# Reshaping a minibinder against a Chryseobacterium DnaA-like protein

The target, a DnaA-like protein from Chryseobacterium sp. 7, possibly a single domain: MEKHITIRIQMPLSLAEMAIHAACIYYQTTPEELFGKSPNHEHSERKSLVYHLLKTECNMTVPEIARIAGTSRQYVSYMLDRVDIRSRLYLSNACHYKNIHHIFTTLQKEQKKWMDQNSQ

The starting 72-residue minibinder: SPFPVLKEATAPAETPEEAFRFVMEQLGERAASFDRREIADAIEDAMRELGNRPVRVNIRIGRYSIDLTFRA

Predicted starting complex, target first:
Amino acid sequence: MEKHITIRIQMPLSLAEMAIHAACIYYQTTPEELFGKSPNHEHSERKSLVYHLLKTECNMTVPEIARIAGTSRQYVSYMLDRVDIRSRLYLSNACHYKNIHHIFTTLQKEQKKWMDQNSQ
Amino acid sequence: SPFPVLKEATAPAETPEEAFRFVMEQLGERAASFDRREIADAIEDAMRELGNRPVRVNIRIGRYSIDLTFRA
Repeated sequence: MEKHITIRIQMPLSLAEMAIHAACIYYQTTPEELFGKSPNHEHSERKSLVYHLLKTECNMTVPEIARIAGTSRQYVSYMLDRVDIRSRLYLSNACHYKNIHHIFTTLQKEQKKWMDQNSQ
Repeated sequence: SPFPVLKEATAPAETPEEAFRFVMEQLGERAASFDRREIADAIEDAMRELGNRPVRVNIRIGRYSIDLTFRA
């Protein structure tokens, strides 16, 4: 029988990439759609939750978030300021954020495990 | 593994040259992130060691991780 080669290519994610990936898993979307322009109120709320996650869990600054999201610093700052108001008005947002955060922490733990196993 | 698997593929490869060509094809533009000599040397070494047991090589450069498994 012939000799065979199998290749498997993987790329570990940064904290920011894990946070974005977690949101994309939860909303069943892409980063392009997640950060894209839309008049939809729900879409705007999704962005605010992701900005909040990047700020609080990834220790990103407003300029860094603006750069990754492809938007202005003023918009990011505005959206971050309104997160608490939105949570009080829309109970589902608190549920969404909790679920996204859970996926994010799961990704962190699994990546750490993978990195530890492959450290030589 | 929770990481995105960007690509996973298998092919017959009887010589180090065939294996190297296959690996470079799968890497595509990502090949610029890796030292070609390191990959070529790792393939040659792995195929020299190959017997009844599989030989596994891991190469990590920057953010990429490549696992190569050779089977007879």

The site centers on a target strand, H4 to P12, where hydrophobic I5, I7, I9 and M11 alternate with polar residues. Beside its far end lie helices bearing E17, H21, L107, E110, Q111, W114, M115 and N118. The binder flanks this target strand with its own first and third strands, pairing backbone to backbone, while its first helix covers the isoleucines.

Every structure here, and every verdict on whether binding rises, falls or holds, is computed rather than measured.

## 1. P4M and F70Y

The interface after P4M and F70Y is plausibly as stable as before. In the first strand, M4 trades proline's contact with target L13 for Q10, M11, P12 and W114, while Y70 keeps target I5. Backbone bonds form to target M11 and L13, but one to I9 goes. The start remains the running best.

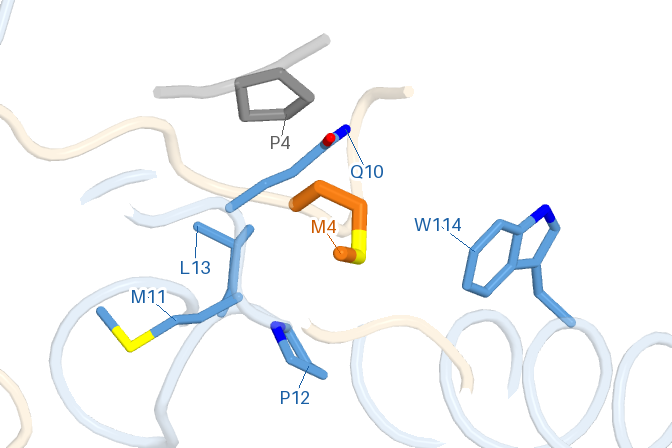
P4M near target Q10, M11, P12, L13 and W114, with the old binder overlaid on the new pose (old side chain gray, new orange, target blue). These views use one predicted model apiece and draw its polar contacts as dashes; only those that persist from model to model count as bonds in the text.

## 2. L50E and Y64R

One would expect the L50E, Y64R variant to bind more weakly than the running best. Originally, loop residue L50 rests against target K3, and third-strand Y64 against M11. The variant cannot be placed reliably, so we can only guess that charges substitute poorly for these nonpolar contacts.

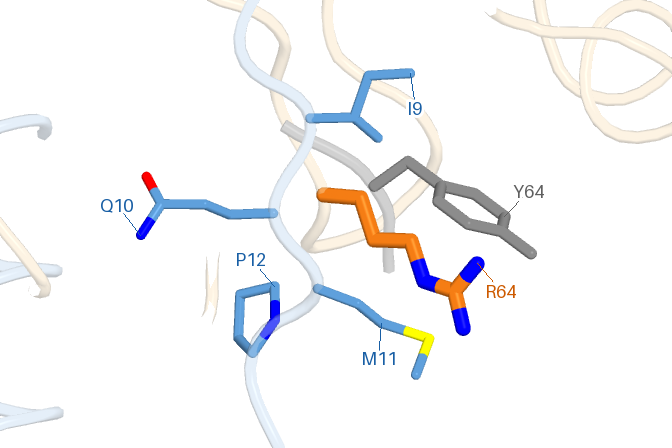
Y64R overlaid on the earlier pose, near target I9, Q10, M11 and P12.

## 3. P4R and A72V

Basically, P4R with A72V pushes predicted binding sharply upward. Arginine has the backbone NH that proline lacks, and R4 pairs with target M11 while forming a salt bridge to E17. Binder P2 gains backbone bonds to target L13 and Q111, and terminal V72 reaches target M1. Better anchoring of the N-terminus is a likely reason, though neither change is isolated. Both carry forward.

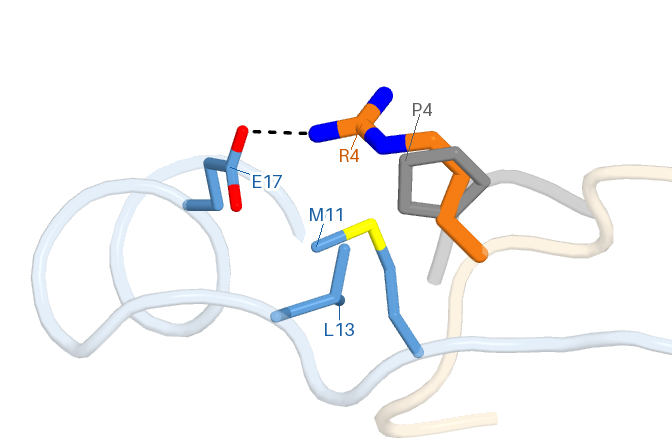
P4R near target M11, L13 and E17, with the old binder overlaid on the new pose.

## 4. R4P, N58P, S65A and V72A

After R4P, N58P, S65A and V72A, the interface is plausibly much less stable. Undoing the previous pair removes the bonds from position 4 to target M11 and E17, along with binder P2's backbone bonds. P58 also gives up target W114 and the hydrogen bond to N118, while A65 keeps its backbone pairing with Q10.

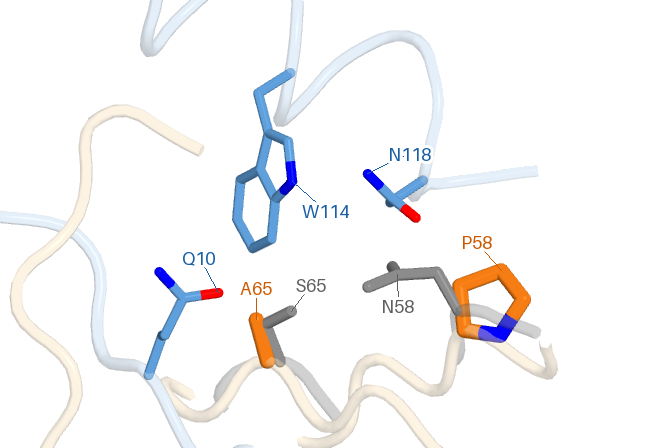
S65A and N58P near target Q10, W114 and N118.

## 5. R4E, A13K, F22L and F70Y

The R4E, A13K, F22L, F70Y variant should bind far more weakly than the running best. E4 would put an acid near target E17, and L22 would shrink the cover over target I5 and I7. With no trustworthy model of the complex, these remain conjectures.

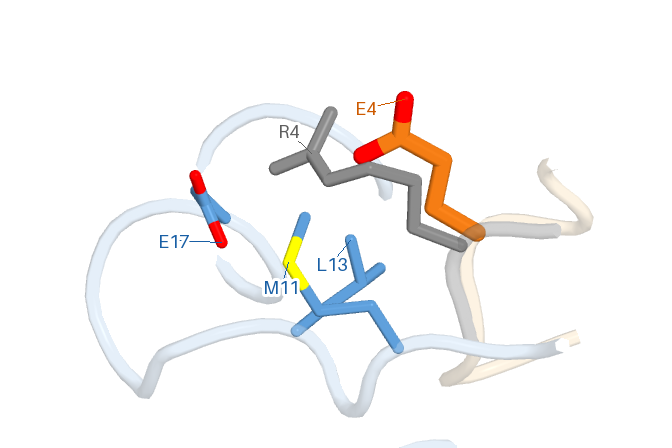
R4E with target M11, L13 and E17.

## 6. E14S and N58E

Together, E14S and N58E drive predicted binding steeply downward. Loop residue E14 loses its hydrogen bond to the backbone of target K3, and second-strand position 58 loses W114 and N118. The binder adopts a different pose, so these losses could be either cause or consequence.

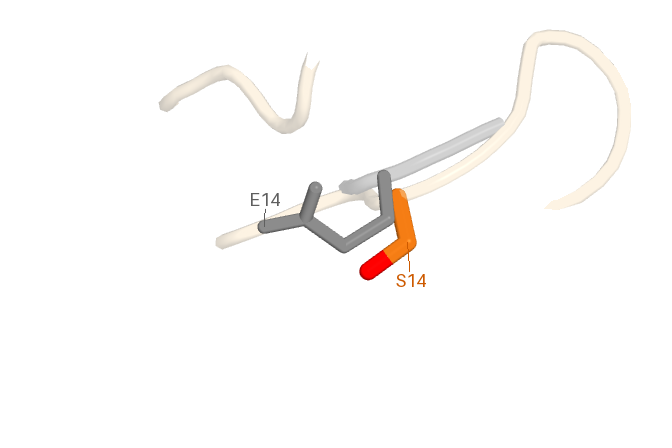
E14S with the old binder overlaid on the new pose, and no target residue close enough to draw.

## 7. R4V and R63E

The modelled interface after R4V and R63E is less stable. V4 preserves the backbone bond to target M11 but cannot form the E17 salt bridge, and loop residue E63 still touches M11. Both changes remove positive charge near target E17, which may explain the decline.

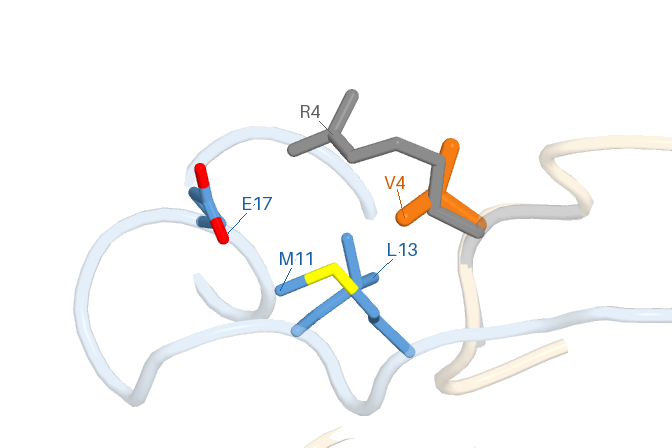
R4V near target M11, L13 and E17.

## 8. E49R and D67L

One would expect the E49R, D67L variant to bind more tightly than the running best. Position 49, in the second helix, has no persistent target contact either way. Third-strand L67 keeps its backbone pairing with target R8 and loses a hydrogen bond to Q10. The contacts do not explain the gain, although both changes make the binder less negative. Both are retained.

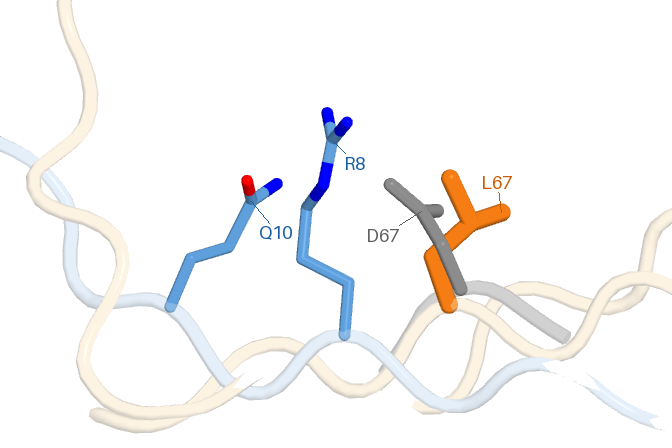
D67L near target R8 and Q10.

## 9. P2D and E14W

P2D with E14W sends predicted binding far downward. Proline nestles against target L107, E110 and Q111, whereas aspartate only grazes H21. Binder F3 loses target M11 and Q111, and W14 abandons K3. Both ends of the first strand appear to loosen.

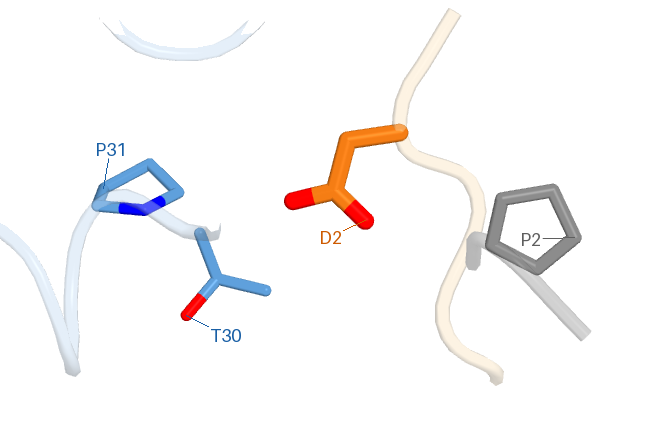
P2D near target T30 and P31, with the old binder overlaid on the new pose.

## 10. E38G, N58P, L67D and V72A

After E38G, N58P, L67D and V72A, the interface is plausibly about as stable. Position 38 stays clear of the target, P58 touches target N118 instead of W114, D67 maintains the pairing with R8, and A72 brushes the target's N-terminus. Neither L67 nor V72 looks indispensable, but the running best stays.

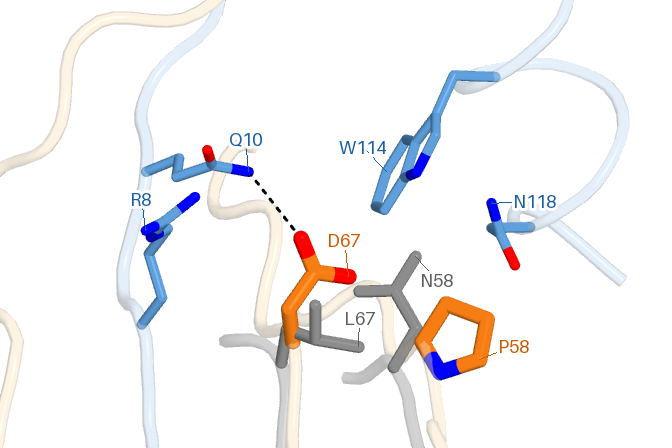
L67D and N58P near target R8, Q10, W114 and N118.

## 11. P2D and I66F

The P2D, I66F variant is expected to bind much more weakly than the running best. D2 sits near the like charge of target E110 and forfeits proline's contacts, while third-strand F66 adds target I9 to I7. Two large drops now share P2D, suggesting that this helical patch disfavors an acid.

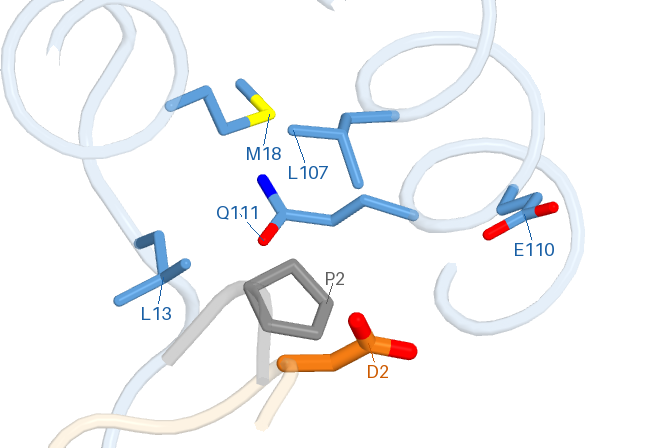
P2D near target L13, M18, L107, E110 and Q111.

## 12. K7E and E8I

Basically, K7E and E8I pull predicted binding sharply downward. In the middle of the first strand, K7 pairs with and lies against target I9, while E8 forms a salt bridge to target R8. The variant binds in another pose, with neither replacement holding a contact. The original pair may help set the strand's register.

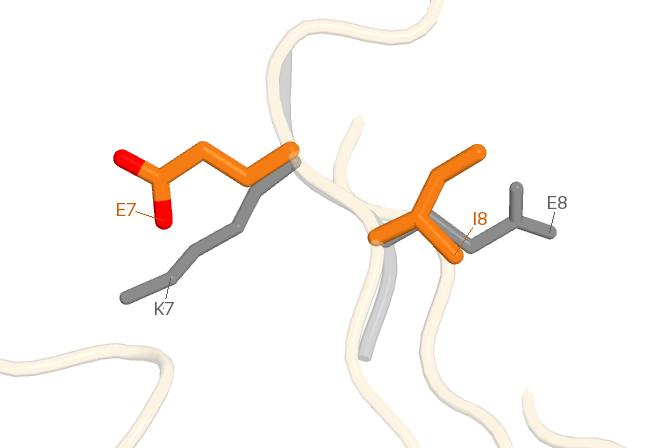
K7E and E8I with the old binder overlaid on the new pose, and no target residue close enough to draw.

## 13. F3P and E8D

The interface after F3P and E8D is plausibly far less stable. F3's ring sits among target Q10, M11, P12, Q111, W114 and M115; proline keeps only Q10, and neighboring binder P2 loses target L13, L107 and E110. Since D8 preserves the salt bridge to target R8, the missing ring is the likelier cause.

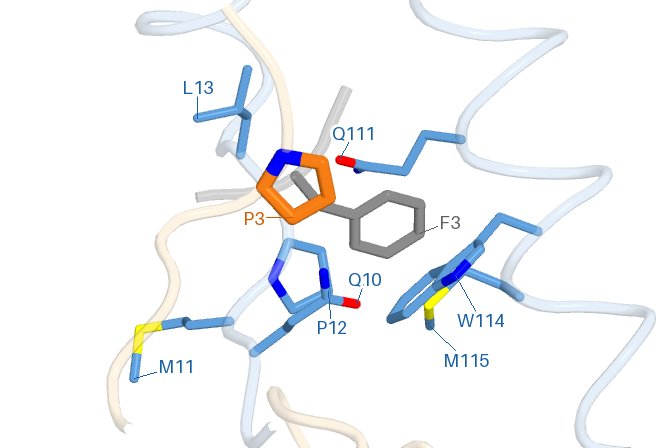
F3P near target Q10, M11, P12, L13, Q111, W114 and M115.

## 14. R4E, V5I, E14D and Q26E

One would expect the R4E, V5I, E14D, Q26E variant to bind about as tightly as the running best, which stays. E4 loses the salt bridge to target E17 but keeps the M11 backbone bond. I5, D14 and E26 still contact target R8, K3 and I7, respectively. The bridge thus seems dispensable here, cautioning against blaming R4E alone for variant 5.

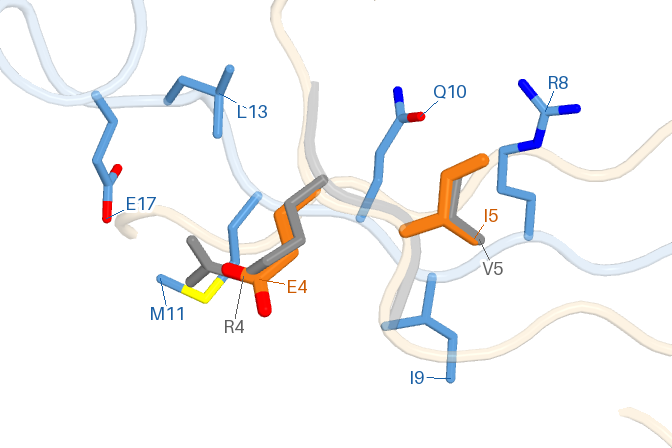
R4E and V5I near target R8, I9, Q10, M11, L13 and E17.

## 15. F3Y, R4N, F22Q and V72I

Collectively, F3Y, R4N, F22Q and V72I push predicted binding far downward. Y3 leaves the target helices to hydrogen-bond with R8, and polar Q22 only skims target I5 and I7. N4 keeps the M11 backbone bond without the salt bridge, and I72 touches target M1. Losing both phenylalanines' hydrophobic contacts probably matters most.

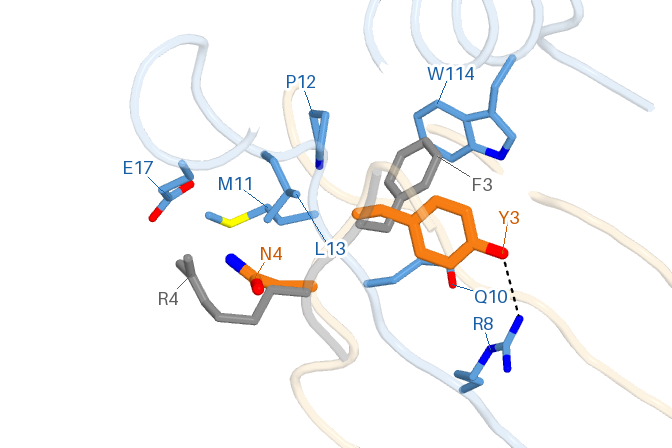
F3Y and R4N near target R8, Q10, M11, P12, L13, E17 and W114.

## 16. R30Y, D45R, N58F and I61S

The interface after R30Y, D45R, N58F and I61S is plausibly more stable. Loop residue Y30 settles against target I9, which arginine only brushed, and F58 adds target M115 to W114. Positions 45 and 61 make no lasting contact. Aromatic cover over these hydrophobic patches is a reasonable explanation, though no change is isolated. All four are kept.

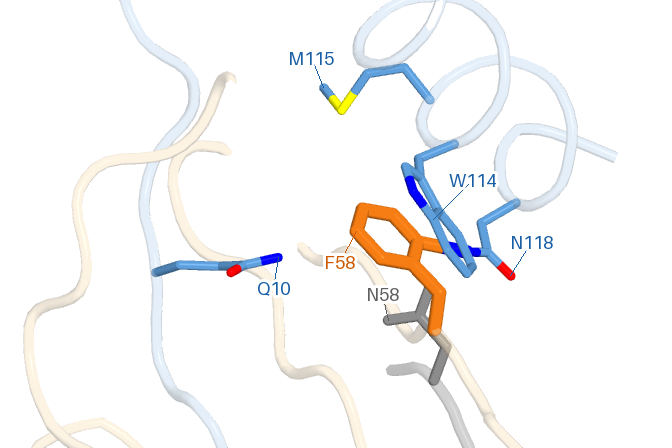
N58F near target Q10, W114, M115 and N118.

## The resulting design

Variant 16 is the best overall, with a confidently modelled interface and much better predicted binding than the start. It carries P4R, R30Y, D45R, E49R, N58F, I61S, D67L and A72V.

Its sequence: SPFRVLKEATAPAETPEEAFRFVMEQLGEYAASFDRREIADAIERAMRRLGNRPVRVFIRSGRYSILLTFRV

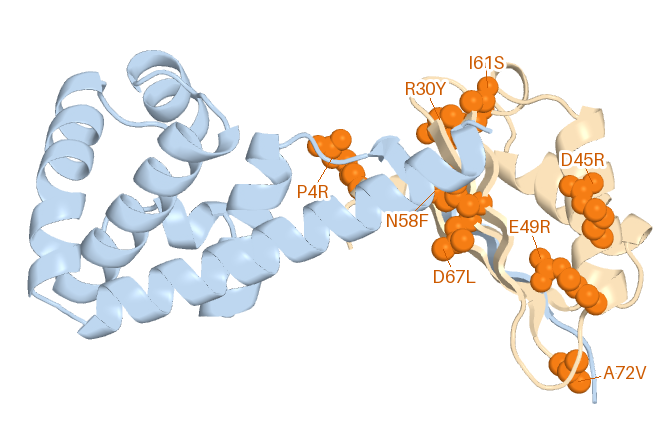
The final complex, with target pale blue, binder pale orange and side chains that differ from the start as orange spheres.

## What this target wants

The predictions favor a binder that pairs with both edges of the target strand and covers its hydrophobic face. Binder F22, V23, L27, Y30, I66, L68 and F70 supply nonpolar surface over target I5, I7 and I9.

Against the target helices, they favor proline at binder position 2 and phenylalanine at 3, with an aromatic at 58 a promising addition beside target W114 and M115. Position 4 appears to want backbone pairing with target M11; arginine also reaches E17, though that bridge is not always needed. Binder K7, an acid at 8 facing target R8, and an acid at 14 bonding to the K3 backbone are worth keeping.

The models argue against aspartate at binder position 2, proline or tyrosine at 3, a return to proline at 4, replacing F22, and charging L50 and Y64 together. Since every variant combines changes, these single-position preferences remain inferences.